Biochemist: This site on a bacterial LysR family transcriptional regulator poses a chemical problem: its helices expose leucines, valines and alanines right beside charged side chains. A binder has to cover the nonpolar surface without stranding a charge away from water.

The target sequence is: MDNGDGHWENGVADLTDLNAFLQVARSQGFRQAARESGISSSALSDAVKRLEDQLGVRLFNRTTRSVLMTDAGRLLLERTAPAFAEVASALNEVKSSRGRTSG

Our starting design, a 69-residue minibinder, is: SDAERIERRIERVGRRLARNLEGGDPRMARVVIRIVGRYLRRQARELSSDDELADRIERFFERLAEAAA

Predicted starting complex, target first:
Amino acid sequence: MDNGDGHWENGVADLTDLNAFLQVARSQGFRQAARESGISSSALSDAVKRLEDQLGVRLFNRTTRSVLMTDAGRLLLERTAPAFAEVASALNEVKSSRGRTSG
Amino acid sequence: SDAERIERRIERVGRRLARNLEGGDPRMARVVIRIVGRYLRRQARELSSDDELADRIERFFERLAEAAA
């Protein structure tokens, strides 16, 4: 697949979906995460569902009144949150390298 | 070189991610490592226009994902 734009994006969870999970986990709810992020509750829910489908586990118990993380959700939050800062730092370094190509 | 510095930084991110996911669900580890790896491959390719760097990044994260299994 030399085009590169369709394969991993066709129903496969991506970083946007992982970020949606982190937003919901941090805000302890889909409505609060939507208010804080500007992303609709339905878009956050769909993103988390795609991630859950790829993982084969539920990350939240979806009750009518509250959103409780499963053990898998808690583990995912603990293990991935530090890496997001590292990803951002790495991207900043790549951008800085590109800005120095004139030298 | 700058490309080597970028590559080492990205590899460090990958190793730390894989280490953080050790001892948990192997499927979770594989999925997350691949998600991050594909994203970083794309970003590196877009910002550097270096297809070989992007390919090395992808292969690195695939090895991490396989080791998590």
């Amino acid at each position: 697949m030399d085009n590169g734009d369709g394969h991993w994006e066709n129903g496969v969870a991506d970083l946007t979906d992982l970020n949606a999970f982190l937003q919901v986990a941090r805000s302890q709810g889909f409505r609060q995460a939507a208010r804080e992020s500007g992303i609709s509750s339905s878009a956050l829910s769909d993103a988390v569902k795609r991630l859950e489908d790829q993982l084969g586990v539920r990350l939240f118990n979806r009750t009518t009144r509250s959103v409780l993380m499963t053990d898998a959700g808690r583990l995912l939050l603990e293990r991935t949150a530090p890496a997001f800062a590292e990803v951002a730092s790495a991207l900043n370094e790549v951008k800085s390298s590109r800005g120095r190509t004139s030298g | 070189s700058d490309a080597e510095r970028i590559e080492r930084r990205i590899e460090r991110v990958g190793r730390r991610l894989a280490r953080n996911l050790e001892g948990g669900d192997p499927r979770m580890a594989r999925v997350v490592i691949r998600i991050v790896g594909r994203y970083l491959r794309r970003q590196a390719r877009e910002l550097s226009s270096d297809d070989e760097l992007a390919d090395r990044i992808e292969r690195f994260f695939e090895r991490l994902a396989e080791a998590a299994a």

Structural biologist: All structures and binding effects here are inferred by computation, not observed. The binder's first helix runs along the target from Val94 to Arg79, and after a short loop its second helix crosses target Leu55, Leu15 and Leu91. Each variant is built on the baseline, the best design so far, and compared with it.

Biochemist: What happens with V31E and L47F together?

Structural biologist: The variant ranks worse. In the second helix, Glu31 hydrogen-bonds to the target's Gln54 but gives up valine's contact with target Leu55. Phe47 rests against target Val94 and Lys95, which leucine only grazes. Trading nonpolar contact for a charge may be costly, but the two replacements cannot be separated. The starting design stays.

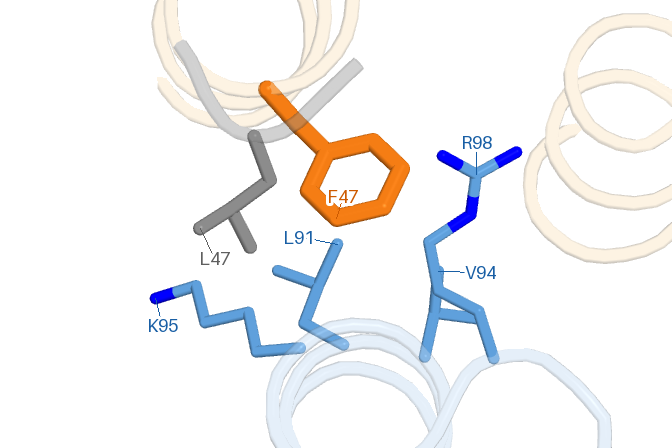
L47F near target Leu91, Val94, Lys95 and Arg98, with the old side chain gray, the new one orange and target residues blue. Dashes in these pictures mark polar contacts in a single prediction; only those that persist from model to model count as bonds in the text.

Biochemist: What about V36F?

Structural biologist: It ranks far better and becomes the baseline. Val36, in the second helix, hardly reaches the target's Leu15 and Val87. Phenylalanine settles against both, and against target Leu18, Ala83 and Phe84 as well. The ring apparently fills a hydrophobic pocket that valine leaves mostly empty, shielding it from water.

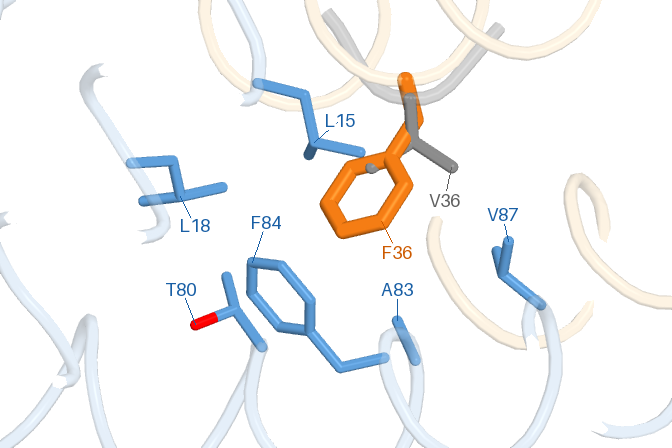
V36F with target Leu15, Leu18, Thr80, Ala83, Phe84 and Val87.

Biochemist: How does I6V with Y39D fare?

Structural biologist: That pair is computed to be unfavorable. Val6, in the first helix, keeps isoleucine's contact with target Val94. In the second helix, Tyr39 spans the target's Leu15, Val87 and Leu91, whereas aspartate reaches only Leu15. A short, charged side chain on a nonpolar patch is the likelier cause, though it is not tested alone.

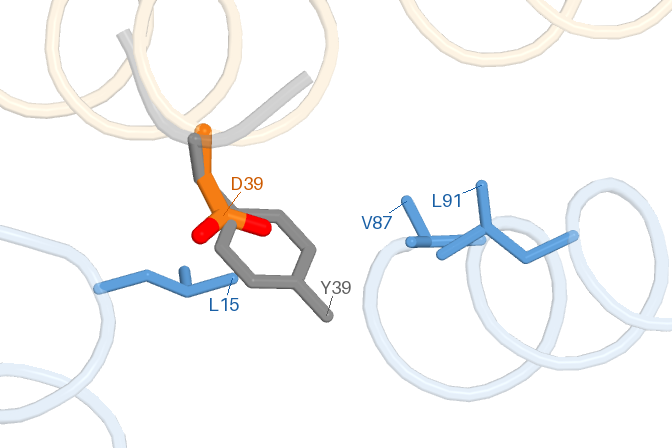
Y39D with target Leu15, Val87 and Leu91.

Biochemist: And V32L, which adds one carbon?

Structural biologist: By the model, this variant is far less likely to bind. Leucine keeps valine's contact with target Thr80 and adds target Leu76. However, the binder's Met28 loses Leu76, and binder Glu22 and Arg27 lose backbone hydrogen bonds to target Arg79 and Leu55, respectively. The extra bulk seems to displace its neighbors.

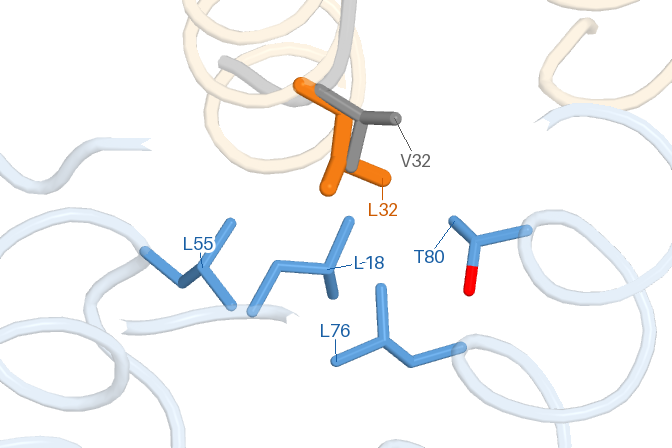
V32L with target Leu18, Leu55, Leu76 and Thr80.

Biochemist: What do N20R and G24L do?

Structural biologist: Together they are predicted to be beneficial, and both join Phe36 in the baseline. Near the end of the first helix, Arg20 keeps asparagine's backbone hydrogen bond to target Arg79, lies along target Pro82 and forms a salt bridge with target Glu86. In the loop, Leu24 reaches target Leu75, where glycine makes no lasting contact. Charge pairing and added nonpolar contact could each contribute.

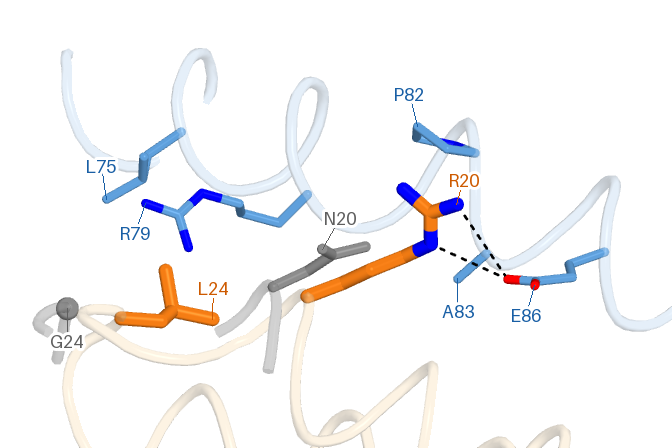
N20R and G24L with target Leu75, Arg79, Pro82, Ala83 and Glu86.

Biochemist: Does R5H change anything?

Structural biologist: It is predicted to be neutral, so the baseline stands. Arg5, early in the first helix, hydrogen-bonds to the target's Ser97, while histidine only brushes that residue and target Val94. A bond at the edge of the interface competes with water, which may be why it counts for little.

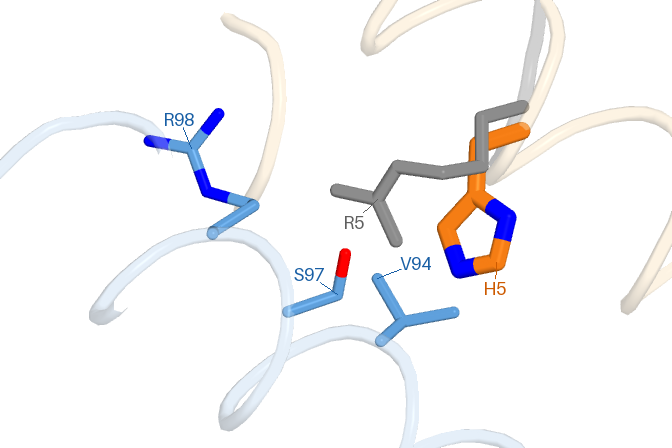
R5H with target Val94, Ser97 and Arg98.

Biochemist: Suppose we go back to valine with F36V?

Structural biologist: The reversal ranks worse. Valine withdraws from the target's Leu18, Ala83 and Phe84 and only skims target Leu15 and Val87. The ring evidently still matters with the binder's Arg20 and Leu24 in place.

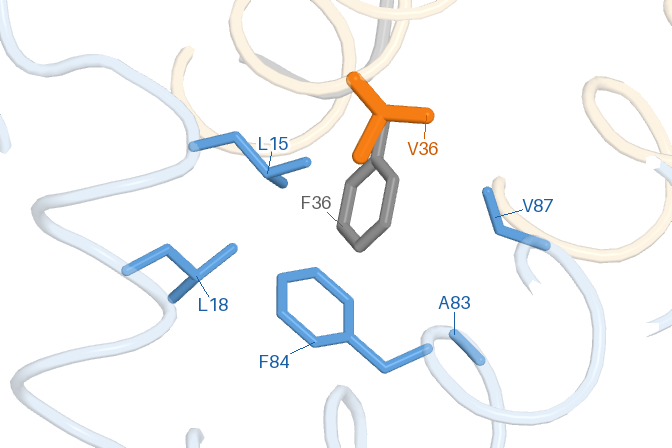
F36V with target Leu15, Leu18, Ala83, Phe84 and Val87.

Biochemist: How about F36W combined with R38L?

Structural biologist: The combination is predicted to be deleterious. Tryptophan touches the same pocket residues as phenylalanine, so its size brings no new partner. Leu38, in the second helix, cannot make arginine's hydrogen bond to the backbone of target Ala13. Either that loss or a poorer fit of the bigger ring could be responsible.

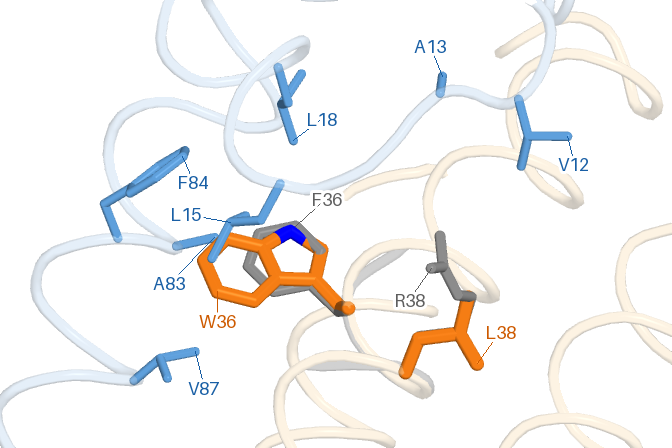
F36W and R38L with target Val12, Ala13, Leu15, Leu18, Ala83, Phe84 and Val87.

Biochemist: What comes of I33L?

Structural biologist: It ranks about the same and is not kept. Neither side chain at this second-helix position stays in touch with the target, and swapping such similar hydrophobic residues probably disturbs the binder little.

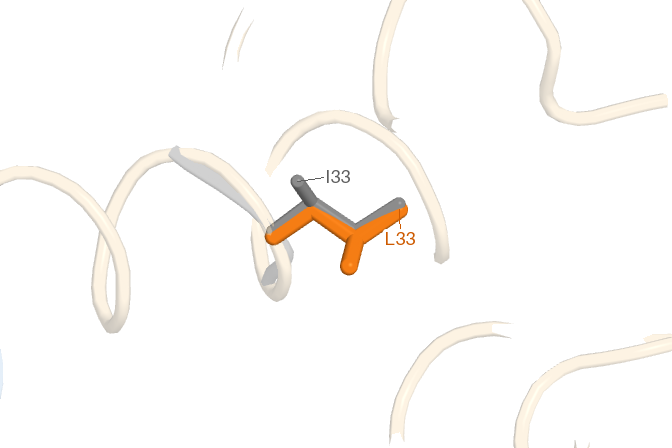
I33L, with no target residue near enough to be drawn.

Biochemist: And R20K with R38H?

Structural biologist: This variant is less likely to bind, by the model. Lys20 preserves the backbone hydrogen bond to target Arg79 and the salt bridge with target Glu86, but leaves target Pro82. His38 loses the bond to target Ala13, and binder Arg27 lets go of target Gln54 and Leu55. Keeping the charge at position 20 is not enough in this pair, though either replacement could be at fault.

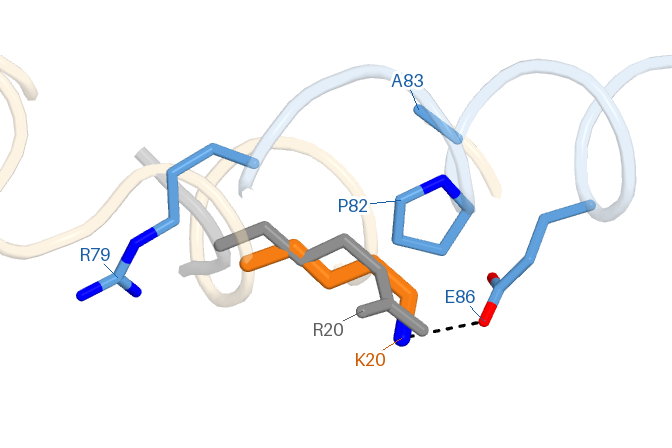
R20K with target Arg79, Pro82, Ala83 and Glu86.

Biochemist: What is the effect of R9V?

Structural biologist: The computed ranking is essentially unchanged, and the baseline keeps Arg9. In the first helix, valine retains contact with target Ala90 and Val94 but gives up the salt bridge with target Glu93. The binder's Arg12 pairs with that glutamate instead, perhaps compensating.

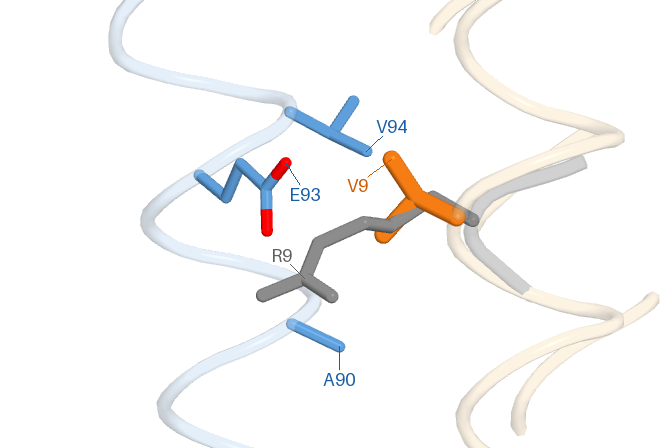
R9V with target Ala90, Glu93 and Val94.

Biochemist: Where does L21D land?

Structural biologist: It ranks worse. Leu21, at the end of the first helix, only grazes target Arg79 and Thr80, and aspartate makes no lasting contact, even with that arginine. The binder shifts on the target, and its Arg20 loses both the backbone bond to Arg79 and the contact with target Pro82. The leucine may help position this corner despite touching so little.

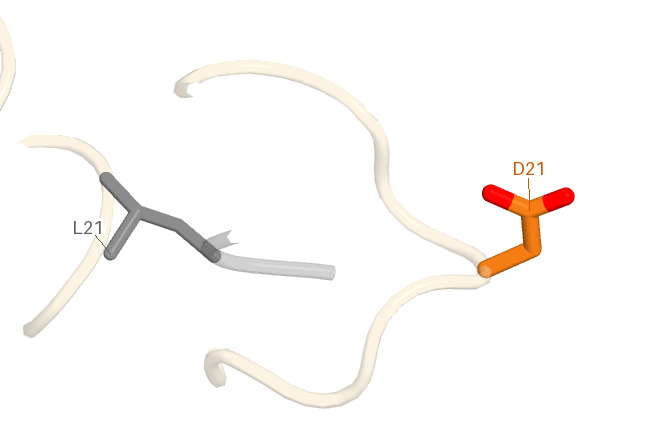
L21D, with the old binder overlaid on the new pose and no target residue close enough to show.

Biochemist: What about R20Y plus L40F?

Structural biologist: The pair is computed to be unfavorable. Tyr20 lies against target Pro82 and Ala83, but has a hydrogen bond to target Glu86 in place of the salt bridge, and loses the backbone bond to target Arg79. In the second helix, Phe40 touches target Val87 instead of leucine's partner, Leu91, while binder Phe36 loses target Ala83. Weaker charge pairing and crowding near the pocket are both plausible.

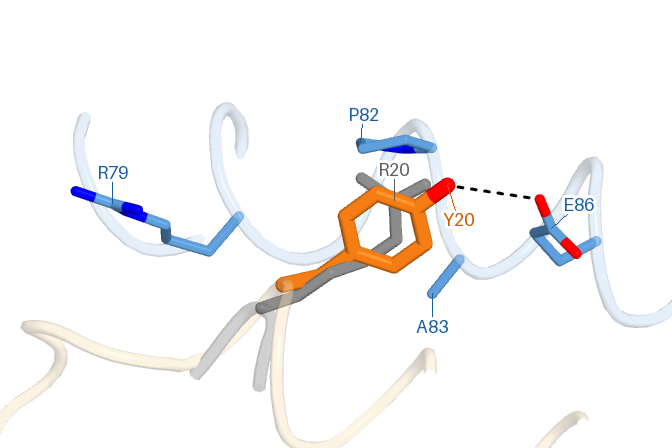
R20Y with target Arg79, Pro82, Ala83 and Glu86.

Biochemist: How do F36N and L47K turn out?

Structural biologist: They are predicted to be strongly deleterious. The binder cannot be placed reliably, so there are no new contacts to describe. Asparagine puts a small polar group where the ring fills the pocket, and lysine brings positive charge where leucine meets target Lys95 and Arg98. Both look chemically mismatched, but their shares are unknown.

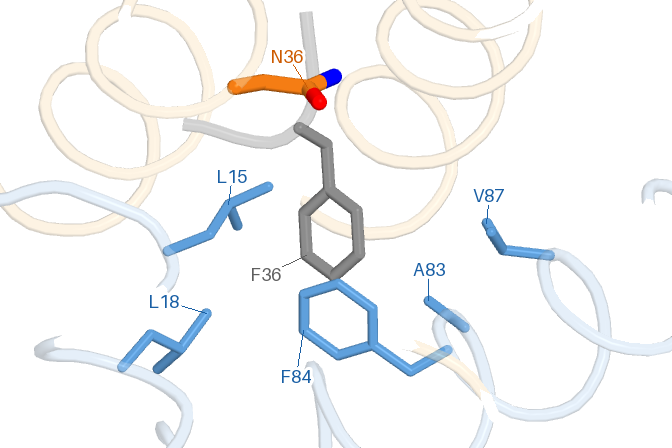
F36N with target Leu15, Leu18, Ala83, Phe84 and Val87.

Biochemist: And L21Q alongside L47R?

Structural biologist: By the model, that variant is less likely to bind. Gln21 gains a hydrogen bond to the backbone of target Arg79. Arg47 leaves target Lys95 and Arg98 to touch target Leu91 and bond to its backbone. Meanwhile, binder Arg9 and Val13 lose target Val94 and Val87, respectively. The new polar bonds may not repay the lost packing.

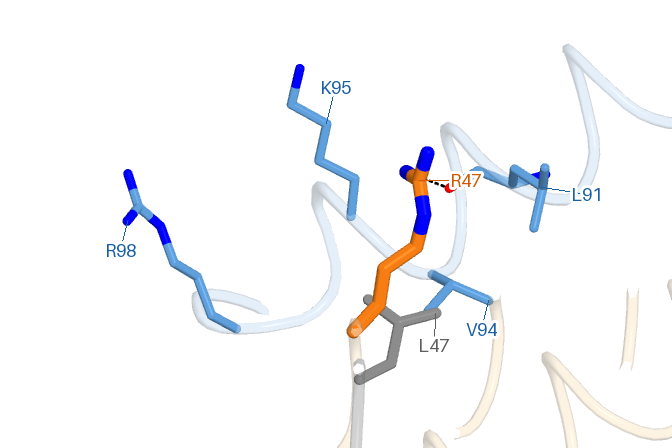
L47R with target Leu91, Val94, Lys95 and Arg98.

Biochemist: What if R9V comes with E46A?

Structural biologist: The result is predicted to be neutral, and neither replacement is carried forward. Val9 again holds target Ala90 and Val94 without the bridge to target Glu93. Position 46, in the second helix, stays clear of the target as either residue. That salt bridge appears dispensable.

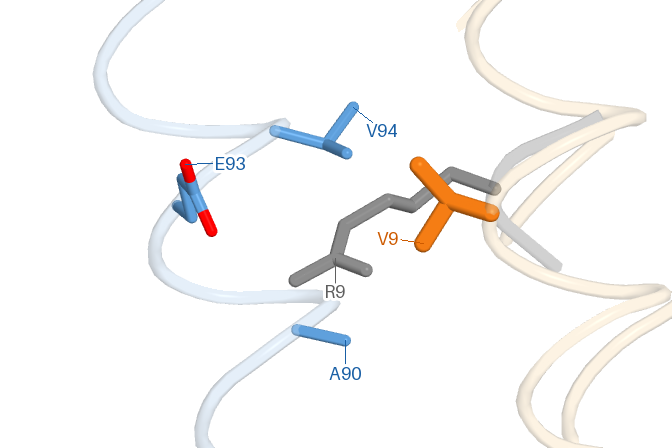
R9V with target Ala90, Glu93 and Val94.

Biochemist: How does R20N with M28F compare?

Structural biologist: It ranks far worse. Asn20 keeps the backbone bond to target Arg79 but loses target Pro82 and Glu86. Early in the second helix, Phe28 retains methionine's contacts with target Leu55, Val57 and Leu76 but misses target Ala72, and binder Arg27 loses its bond to the backbone of target Gln54. A rigid ring may fit less well than flexible methionine, though the lost salt bridge could also contribute.

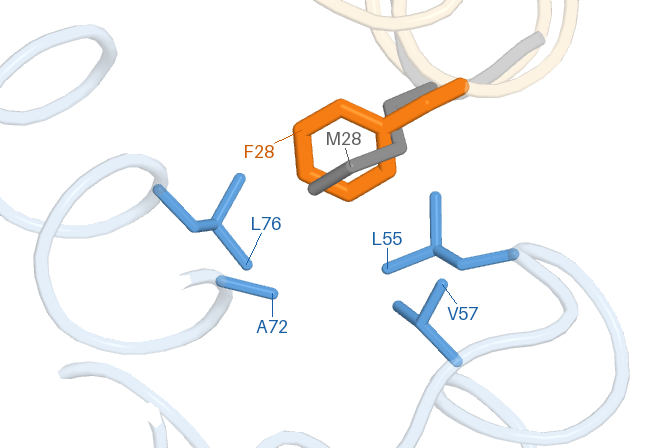
M28F with target Leu55, Val57, Ala72 and Leu76.

Biochemist: What does F36M do?

Structural biologist: It is computed to be unfavorable. Methionine reaches the target's Phe84 and Val87 but not Leu15, Leu18 or Ala83. Being hydrophobic seems insufficient, since a slender chain covers less of the pocket than a broad ring.

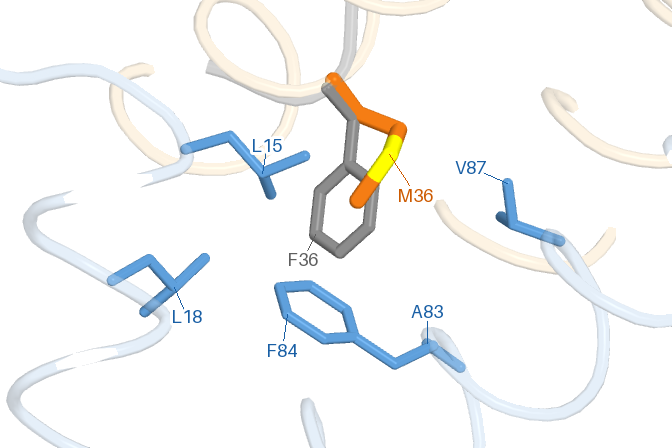
F36M with target Leu15, Leu18, Ala83, Phe84 and Val87.

Biochemist: And I35S?

Structural biologist: That replacement is predicted to be deleterious. Ile35, in the second helix, lies across target Ala13, Asp14 and Leu15, whereas serine touches only Asp14. The small polar side chain probably leaves nonpolar surface uncovered beside the pocket.

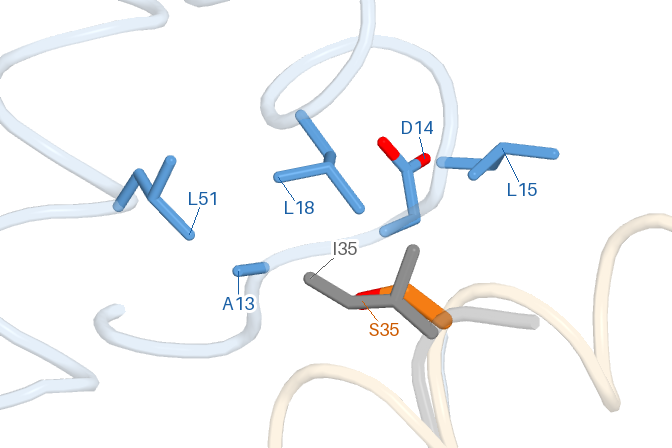
I35S with target Ala13, Asp14, Leu15, Leu18 and Leu51.

Biochemist: Which design comes out best overall?

Structural biologist: The one carrying V36F, N20R and G24L. It ranks far better than the start and its interface is predicted with confidence, although whether it really binds is unknown.

Its sequence is: SDAERIERRIERVGRRLARRLEGLDPRMARVVIRIFGRYLRRQARELSSDDELADRIERFFERLAEAAA

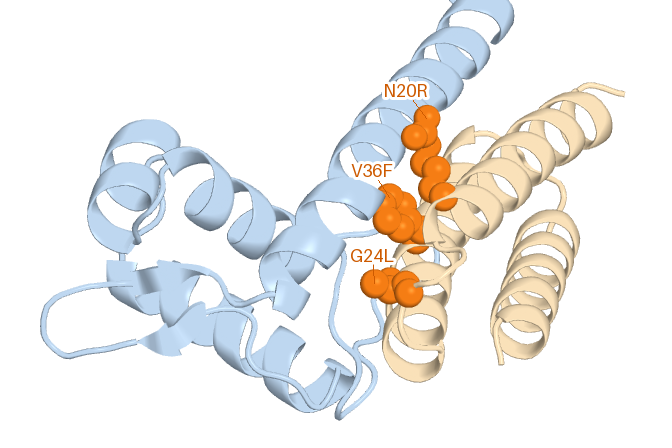
The final complex, with the target pale blue, the binder pale orange and side chains that differ from the start as orange spheres.

Biochemist: So what does this target want from a binder?

Structural biologist: Above all, the predictions favor phenylalanine at binder position 36, in the pocket formed by target Leu15, Leu18, Ala83, Phe84 and Val87. Around it they favor nonpolar cover from the binder's Ile35 and compact Val32 and, on evidence from paired replacements only, from its Met28, Val31 and Tyr39.

At the rim, they favor the combination of binder Arg20, pairing with target Glu86, and binder Leu24, against target Leu75, with leucine retained at position 21. Binder Arg38 and Leu47 may be worth keeping, though neither is changed alone. Positions 5, 9, 33 and 46 tolerate the replacements tried.

The predictions argue against valine or methionine at binder position 36, extra bulk at 32, aspartate at 21 and small polar side chains over the nonpolar patch. They favor a close fit there, with charges kept at the edge beside a complementary partner.